# Fitting a nanobody to a DUF503 protein

Our target is a DUF503 domain-containing protein from the PVC group of bacteria. The site we are looking at combines helix faces, exposed loops and part of a strand.

Here is the target: MIIGSLSVHLSIPEARSLKDKRAVLRSMKDRARNRMNISVAEVGRQNEWKFAELAFVTVASESKAVQQRLSKLMTFVRSEPRCVVTHMETEMG

And here is our starting binder, a nanobody of 115 residues: QLQLVESGGGLVQAGGSMRLSCAASRNIDNYVIGWHRQAPGKQRELVAKIFLDRTLYADSVKGRFTISRDNTKNTVYLQMNSLKVEDTAVYYCAAPDIDSLDDYWGQGTQVTVSS

The predicted pose of the binder on its target:
Amino acid sequence: MIIGSLSVHLSIPEARSLKDKRAVLRSMKDRARNRMNISVAEVGRQNEWKFAELAFVTVASESKAVQQRLSKLMTFVRSEPRCVVTHMETEMG
Amino acid sequence: QLQLVESGGGLVQAGGSMRLSCAASRNIDNYVIGWHRQAPGKQRELVAKIFLDRTLYADSVKGRFTISRDNTKNTVYLQMNSLKVEDTAVYYCAAPDIDSLDDYWGQGTQVTVSS
């Protein structure tokens, strides 16, 4: 059993309210869950309308599968036109 | 397969200007193309990105850098003004594919800002 995580810090420069931020984040979380076998949550800066911290977690039997999925998640996050990624960090364990 | 080739880097004095180019091997409408940079001993960071008419910038470069594109040449530009020594880094052009989630990167171009 291999568990992998991705921590992401985002800036959402065009957000003008918490509602705007939540719409962007909901879209991202829903699309990620639809496309990949992962769990995702906002884990920090919940009261700030221009910033977010997301965490993704996944599990597989082999480290190669986890590594590939984390790589696809990083690409997915960077493909979001509404966000600037300010930090990404992966862990496996 | 998308190929990206950066050019335009070099040595420049602080306060100066420089323009980087990222030439793509095909049409770029379906890609969120970005400039990233990596200084020695630091993590690679986003500088600016462009998708169709939408542009976004890292806070550290806002007001100084401008990202643009010329679709007739399949090229993305980064105009860097008011350069600081802390802008010294290898600059990379990247294009994550929204559909396949394949991630394409150029080879990098060095920018060195001297005081």

Numbering runs sequentially along each chain, without an antibody scheme. Every structure and effect here is a model's prediction, plausible but untested by experiment. Each candidate is made from the best design so far, which we call the baseline, and is compared with it.

## CDR1 and the base of CDR3

We begin with tyrosine 31 to leucine, in the binder's CDR1. The prediction marks it as strongly affinity-reducing. Tyr31 has no stable contact with the target, yet with leucine there, the model cannot place the nanobody reliably. The contacts do not explain this, and we keep the starting design.

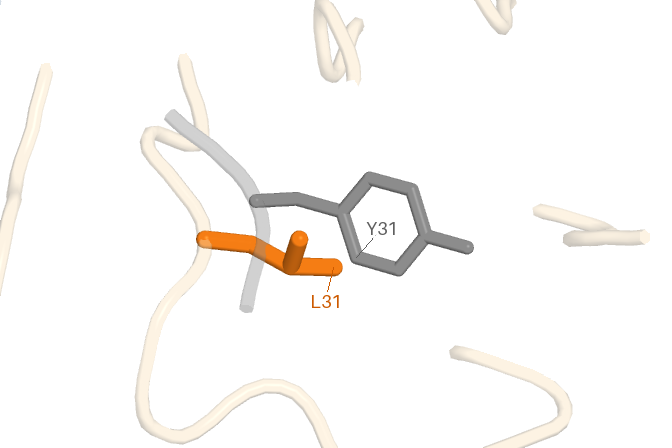
Tyrosine 31 to leucine, with the old side chain gray and the new one orange; target residues, blue in these close-ups, are too distant to appear here. Each close-up shows one of several predicted models, with close polar atoms joined by dashes; only those that persist from model to model count as bonds in the text.

Next comes proline 96 to isoleucine, in CDR3. The predicted grip on the target tightens. Proline rests against the target's Arg78 and Ser79, and isoleucine keeps both while reaching Thr75 on the same helix. Elsewhere, binder Asp103 leaves Thr75, and binder Lys49 gains a hydrogen bond to the backbone of Arg78. The branched hydrocarbon probably covers this helix face more fully than the compact ring. Ile96 enters the baseline.

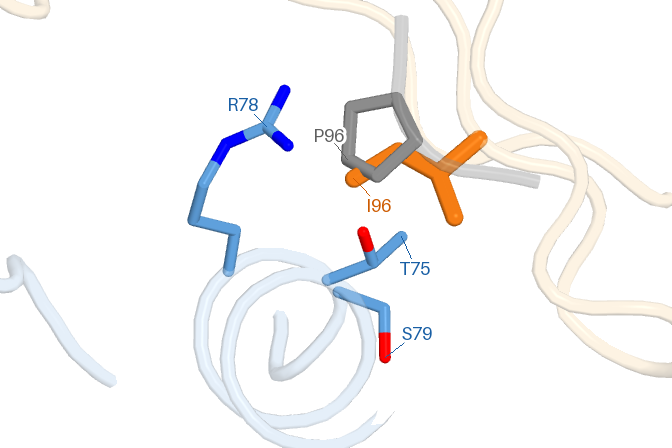
Proline 96 to isoleucine, beside target Thr75, Arg78 and Ser79.

## CDR2, the target's loops and the periphery

Now take lysine 49 to phenylalanine, in CDR2. Built from the new baseline, it is predicted to be by far the weaker binder. Lys49 lies against the target's Pro81 and hydrogen-bonds to the backbone of Arg78, Glu80 and Cys83. An ammonium group suits the carbonyl oxygens exposed where a helix ends, whereas a phenyl ring cannot supply those bonds. That may be why no dependable binding arrangement emerges. Lysine stays.

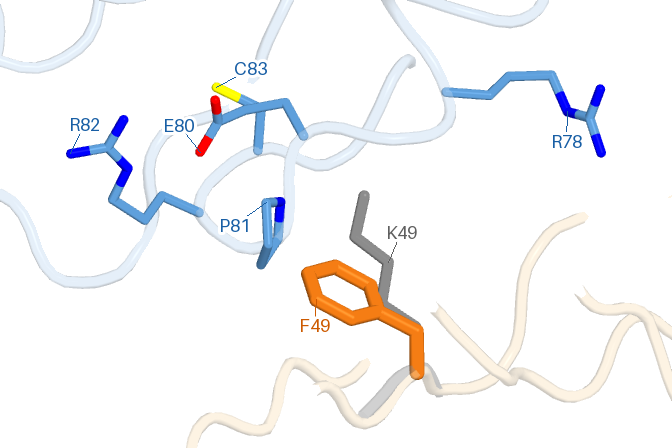
Lysine 49 to phenylalanine, laid onto the earlier design's pose, with target Arg78, Glu80, Pro81, Arg82 and Cys83.

Our next candidate combines isoleucine 33 to valine, phenylalanine 51 to tyrosine, aspartate 53 to glutamate and aspartate 97 to asparagine. For this set, spread across the CDRs, computed binding is higher. Only position 51 consistently touches the target, with either ring lying against Pro81, and binder Asp103 regains its contact with target Thr75. The contacts say little about the gain, and we cannot credit any single mutation. All four go forward.

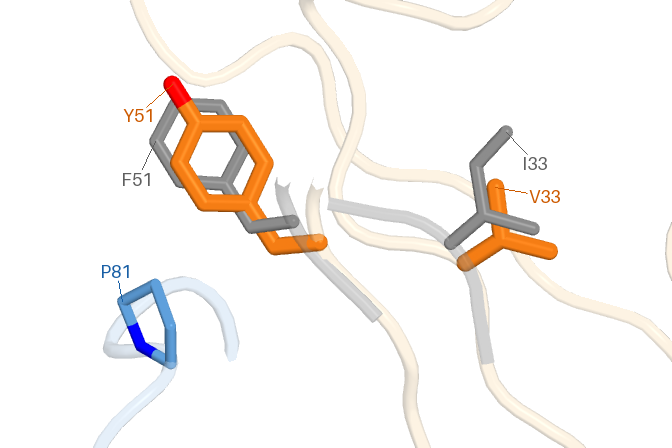
Phenylalanine 51 to tyrosine and isoleucine 33 to valine, with target Pro81.

Then we have aspartate 29 to glycine in CDR1, with serine 100 to threonine in CDR3. The model says the pair leaves the interface about as strong as before. Position 29 has no lasting contact in either form. Ser100 has none in this baseline either, and threonine only grazes the target's Arg35, so there seems little to gain or lose. The baseline is unchanged.

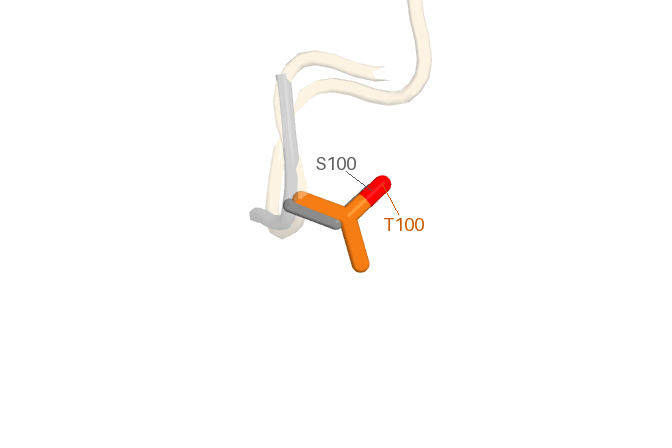
Serine 100 to threonine, with no target residue near enough to draw.

Back in CDR2, consider lysine 49 to threonine. Relative to the baseline, it is expected to bind far worse. The model again finds no convincing placement. Threonine can donate a hydrogen bond, but it is probably too short to reach the target backbone at Arg78, Glu80 and Cys83. Together with the phenylalanine result, this suggests that the position needs lysine's reach and its charged tip. We keep Lys49.

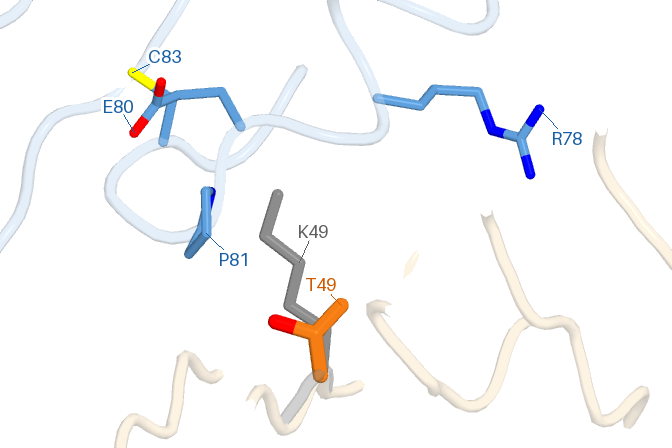
Lysine 49 to threonine, superimposed on the earlier pose, with target Arg78, Glu80, Pro81 and Cys83.

Further along CDR2 comes leucine 56 to tryptophan. Its computed effect is sharply affinity-reducing. Leucine nestles among the target's Pro13, Glu14, Arg82, Cys83 and Val84, where separate stretches of chain meet. With tryptophan, the complex becomes too uncertain to read contacts from. A broad, rigid indole may simply not fit there, and Leu56 remains.

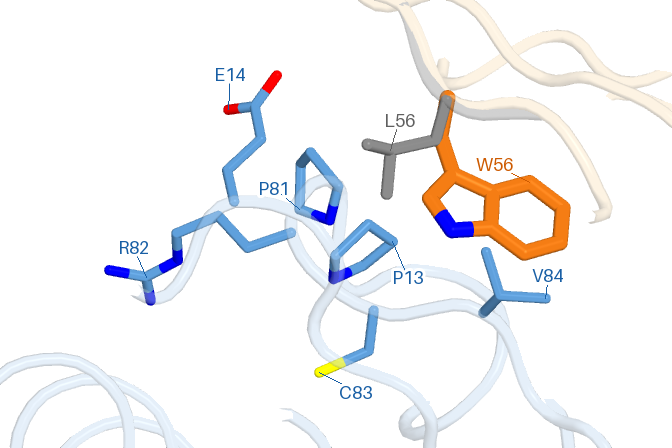
Leucine 56 to tryptophan, overlaid on the earlier pose, with target Pro13, Glu14 and Pro81 through Val84.

## Across the loop patch and the helix face

Now we pair arginine 54 to alanine in CDR2 with leucine 101 to valine in CDR3. The modelled grip loosens greatly. Arg54 forms a salt bridge with target Glu14 and lies along Pro81 and Arg82, and alanine does none of this. The shorter Val101 keeps target Lys72 and Phe76 and adds Thr75, but loses Arg35.

Binder Leu56 also parts from Glu14, and binder Asp99 loses its backbone hydrogen bond to Arg35. A salt bridge gained between binder Asp102 and Lys72 apparently cannot compensate. Either mutation could be responsible, and neither is kept.

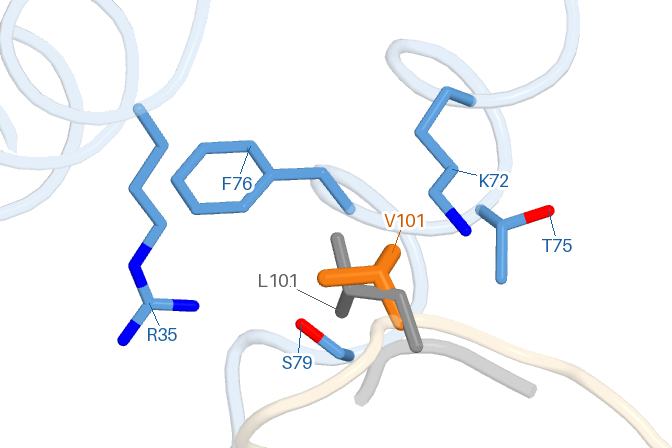
Leucine 101 to valine, among target Arg35, Lys72, Thr75, Phe76 and Ser79.

The next candidate takes the baseline and changes tyrosine 51 to phenylalanine and isoleucine 96 to alanine. It is predicted to be much the weaker binder. Phenylalanine still meets target Pro81, but alanine gives up Thr75 and Arg78, retaining only Ser79. Binder Asp99 and Leu101 both lose target Arg35, and Leu101 also loses Lys72, which pairs with binder Asp102. Reduced coverage of the helix is a plausible cause, though the mutations are not separated. We keep Tyr51 and Ile96.

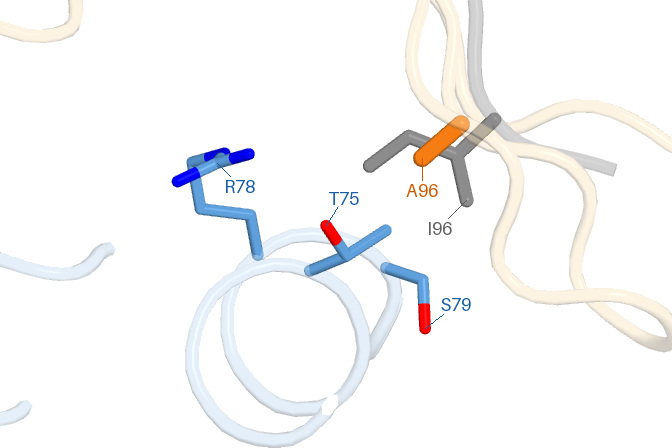
Isoleucine 96 to alanine, facing target Thr75, Arg78 and Ser79.

Take valine 32 to glutamine in CDR1, together with leucine 56 to isoleucine. For this pair, predicted binding is lower. Glutamine preserves valine's contact with target Ser79 and adds a hydrogen bond to the backbone of Arg78. Isoleucine, however, holds only target Pro13, letting go of Glu14, Arg82, Cys83 and Val84. It is the same size as leucine but branches nearer the backbone, so the loss may come down to shape. Neither mutation goes forward.

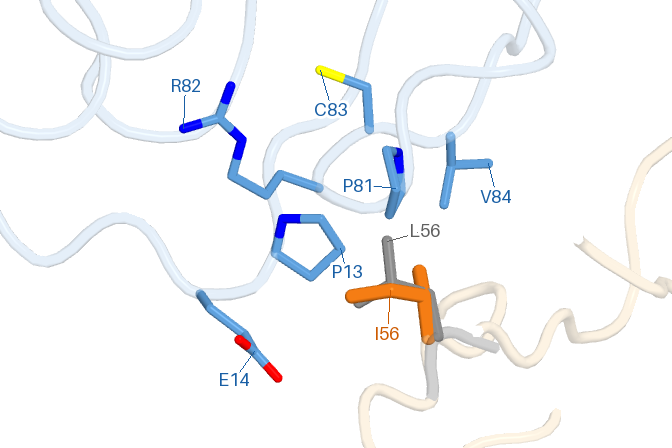
Leucine 56 to isoleucine, with target Pro13, Glu14 and Pro81 through Val84.

Here is arginine 54 to proline, on its own. The model says it weakens the interface severely. Proline merely brushes target Glu14, with no salt bridge and no packing against Pro81 or Arg82. Binder Leu56 loses Glu14, and over in CDR3, Asp99 and Leu101 lose target Arg35. Like alanine, proline lacks arginine's length and charge, which probably matters, and it may also distort the loop. Arg54 stays.

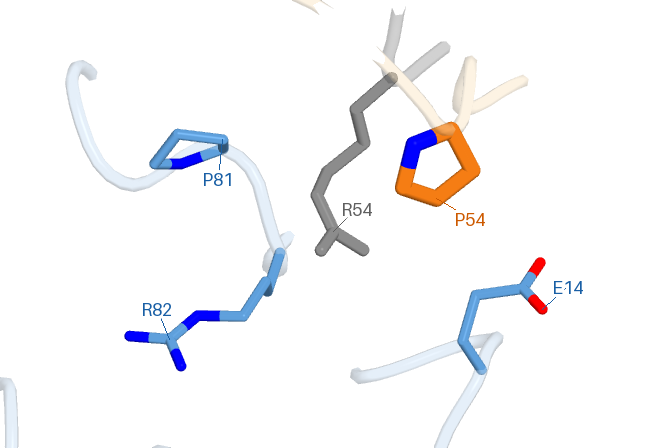
Arginine 54 to proline, near target Glu14, Pro81 and Arg82.

We return to CDR3 with isoleucine 96 to tyrosine. Relative to the baseline, the prediction is that it probably binds worse. Tyrosine touches the same target residues, Thr75, Arg78 and Ser79, but its neighbours rearrange. Binder Leu101 gains packing and a backbone hydrogen bond with Thr75, and binder Asp102 pairs with target Lys72. Meanwhile, binder Asp103 loses both Thr75 and its salt bridge to Arg78. The large ring may be crowding Asp103 out. We retain isoleucine.

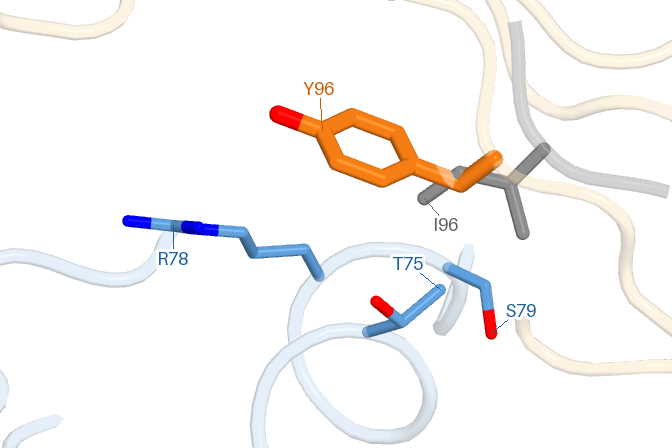
Isoleucine 96 to tyrosine, against target Thr75, Arg78 and Ser79.

## The rim of the interface

Now tyrosine 31 to leucine appears again, this time with threonine 55 to isoleucine in CDR2. The prediction marks the pair as affinity-enhancing. Neither residue at position 31 holds a contact with the target, and Ile55 loses threonine's faint touch on target Glu14, so the contacts offer no explanation. Recall that Leu31 alone fares very badly in the starting design. The difference could come from Ile55 or from the mutations adopted in between. Both join the baseline.

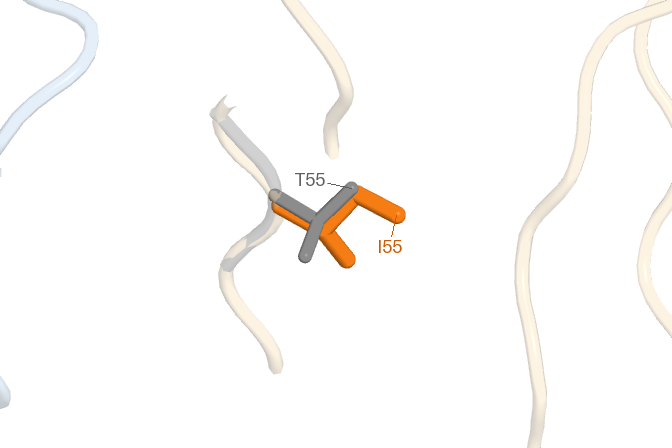
Threonine 55 to isoleucine, with no target residue within drawing range.

## Around the target's Pro81 and the tip of CDR3

Next, tyrosine 51 to valine comes with leucine 101 to isoleucine. The computed grip loosens a great deal. Ile101 keeps leucine's contacts with target Arg35, Lys72, Thr75 and Phe76. Both it and binder Ser100 gain backbone hydrogen bonds to Lys72, which also pairs with binder Asp102.

In CDR2, valine still touches target Pro81, but binder Lys49 loses its packing there, and binder Leu56 slips off target Pro13 and Glu14. Perhaps the aromatic ring helps to seat CDR2, although we cannot isolate its role. The baseline stands.

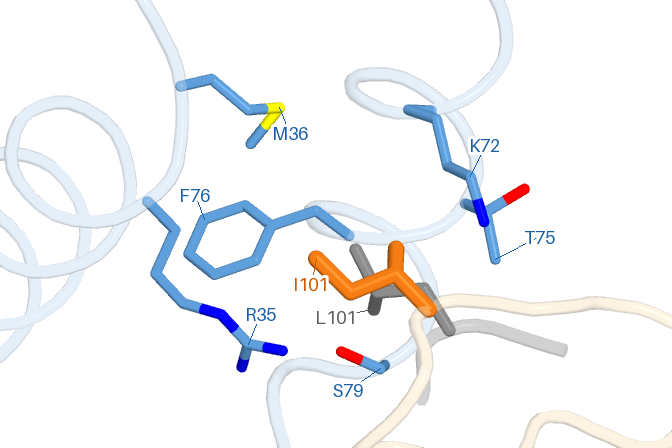
Leucine 101 to isoleucine, with target Arg35, Met36, Lys72, Thr75, Phe76 and Ser79.

Another candidate carries glutamate 53 to serine, isoleucine 96 to tyrosine, isoleucine 98 to leucine and serine 100 to threonine. Set against the baseline it comes from, it is modelled as the weaker binder. Position 53 remains out of contact. Leu98 keeps the backbone hydrogen bond to target Arg35 and adds packing with Ser79 and Pro81. Thr100 and binder Asp102 engage target Lys72, and binder Leu101 reaches target Met36.

Tyr96 covers the same residues as isoleucine, but once again binder Asp103 loses its salt bridge to target Arg78. That loss may outweigh the additions. We adopt none of these mutations.

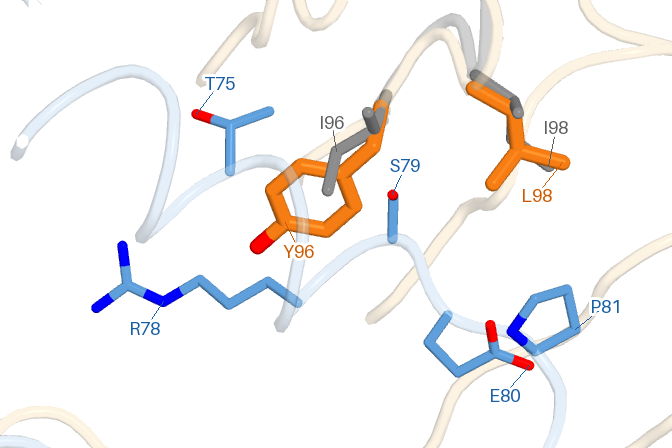
Isoleucine 96 to tyrosine and isoleucine 98 to leucine, with target Thr75 and Arg78 through Pro81.

Now consider tyrosine 51 to arginine, leucine 56 to valine, alanine 94 to methionine and isoleucine 98 to asparagine. For this combination, expected binding is far lower. Arg51 leaves target Pro81, Val56 retains only target Val84, and Met94 loses alanine's slight touch on target Arg78. The salt bridge from binder Asp103 to Arg78 goes too.

Asn98 keeps the backbone bond to target Arg35 and adds a hydrogen bond to Ser79, while binder residues 100 to 102 gain polar contacts with target Lys72. These seem a poor exchange for what is lost, though no single mutation can be blamed. We set this candidate aside.

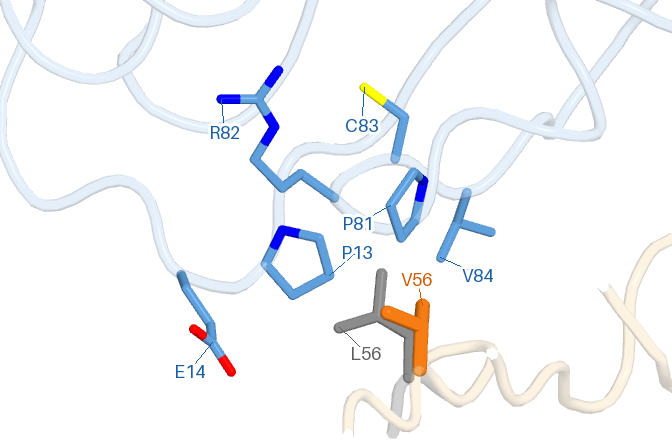
Leucine 56 to valine, with target Pro13, Glu14 and Pro81 through Val84.

## The whole interface

The best design overall is the baseline formed when Leu31 and Ile55 join Val33, Tyr51, Glu53, Ile96 and Asn97. It is predicted to bind far better than the start, and its interface is modelled with confidence.

Here is its sequence: QLQLVESGGGLVQAGGSMRLSCAASRNIDNLVVGWHRQAPGKQRELVAKIYLERILYADSVKGRFTISRDNTKNTVYLQMNSLKVEDTAVYYCAAINIDSLDDYWGQGTQVTVSS

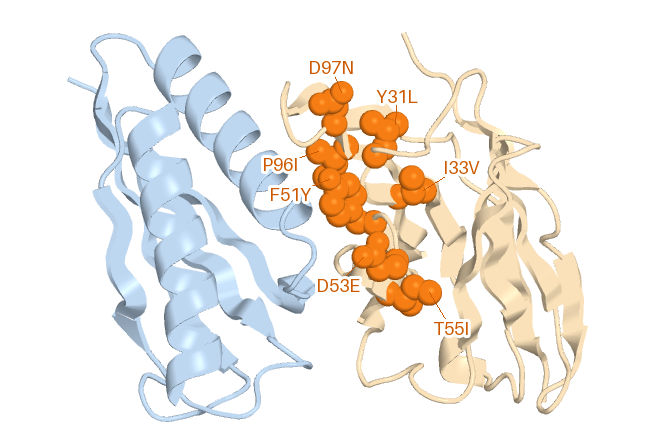
The whole final complex, with the target pale blue, the binder pale orange and the side chains that differ from the start as orange spheres.

So what does this target want? At its loops, the predictions favor a binder with lysine at 49 to reach the exposed backbone, and arginine at 54 to pair with target Glu14. They favor leucine at 56, since candidates with larger, smaller or differently branched residues all fall behind. An aromatic ring at 51, against target Pro81, also appears preferred, though that evidence comes only from combined mutations.

At the helices, they favor a medium-sized hydrophobic residue at binder position 96, with isoleucine the best of those tried. Alongside it, the best design keeps Leu101 against target Arg35 and Phe76, Asp103 paired with target Arg78, and backbone bonds from positions 98 and 99 to Arg35. The binder's Val32 and its framework residues Leu46 and Trp105 complete the surface, touching target Ser79, Val84 and Arg78 respectively.

The predictions argue against shortening the charged side chains of CDR2, placing bulky rings at 56 or 96, or trading the central contacts for extra polar bonds to target Lys72. They also favor checking mutations at the rim in context, because a residue that barely meets the target can still change the outcome.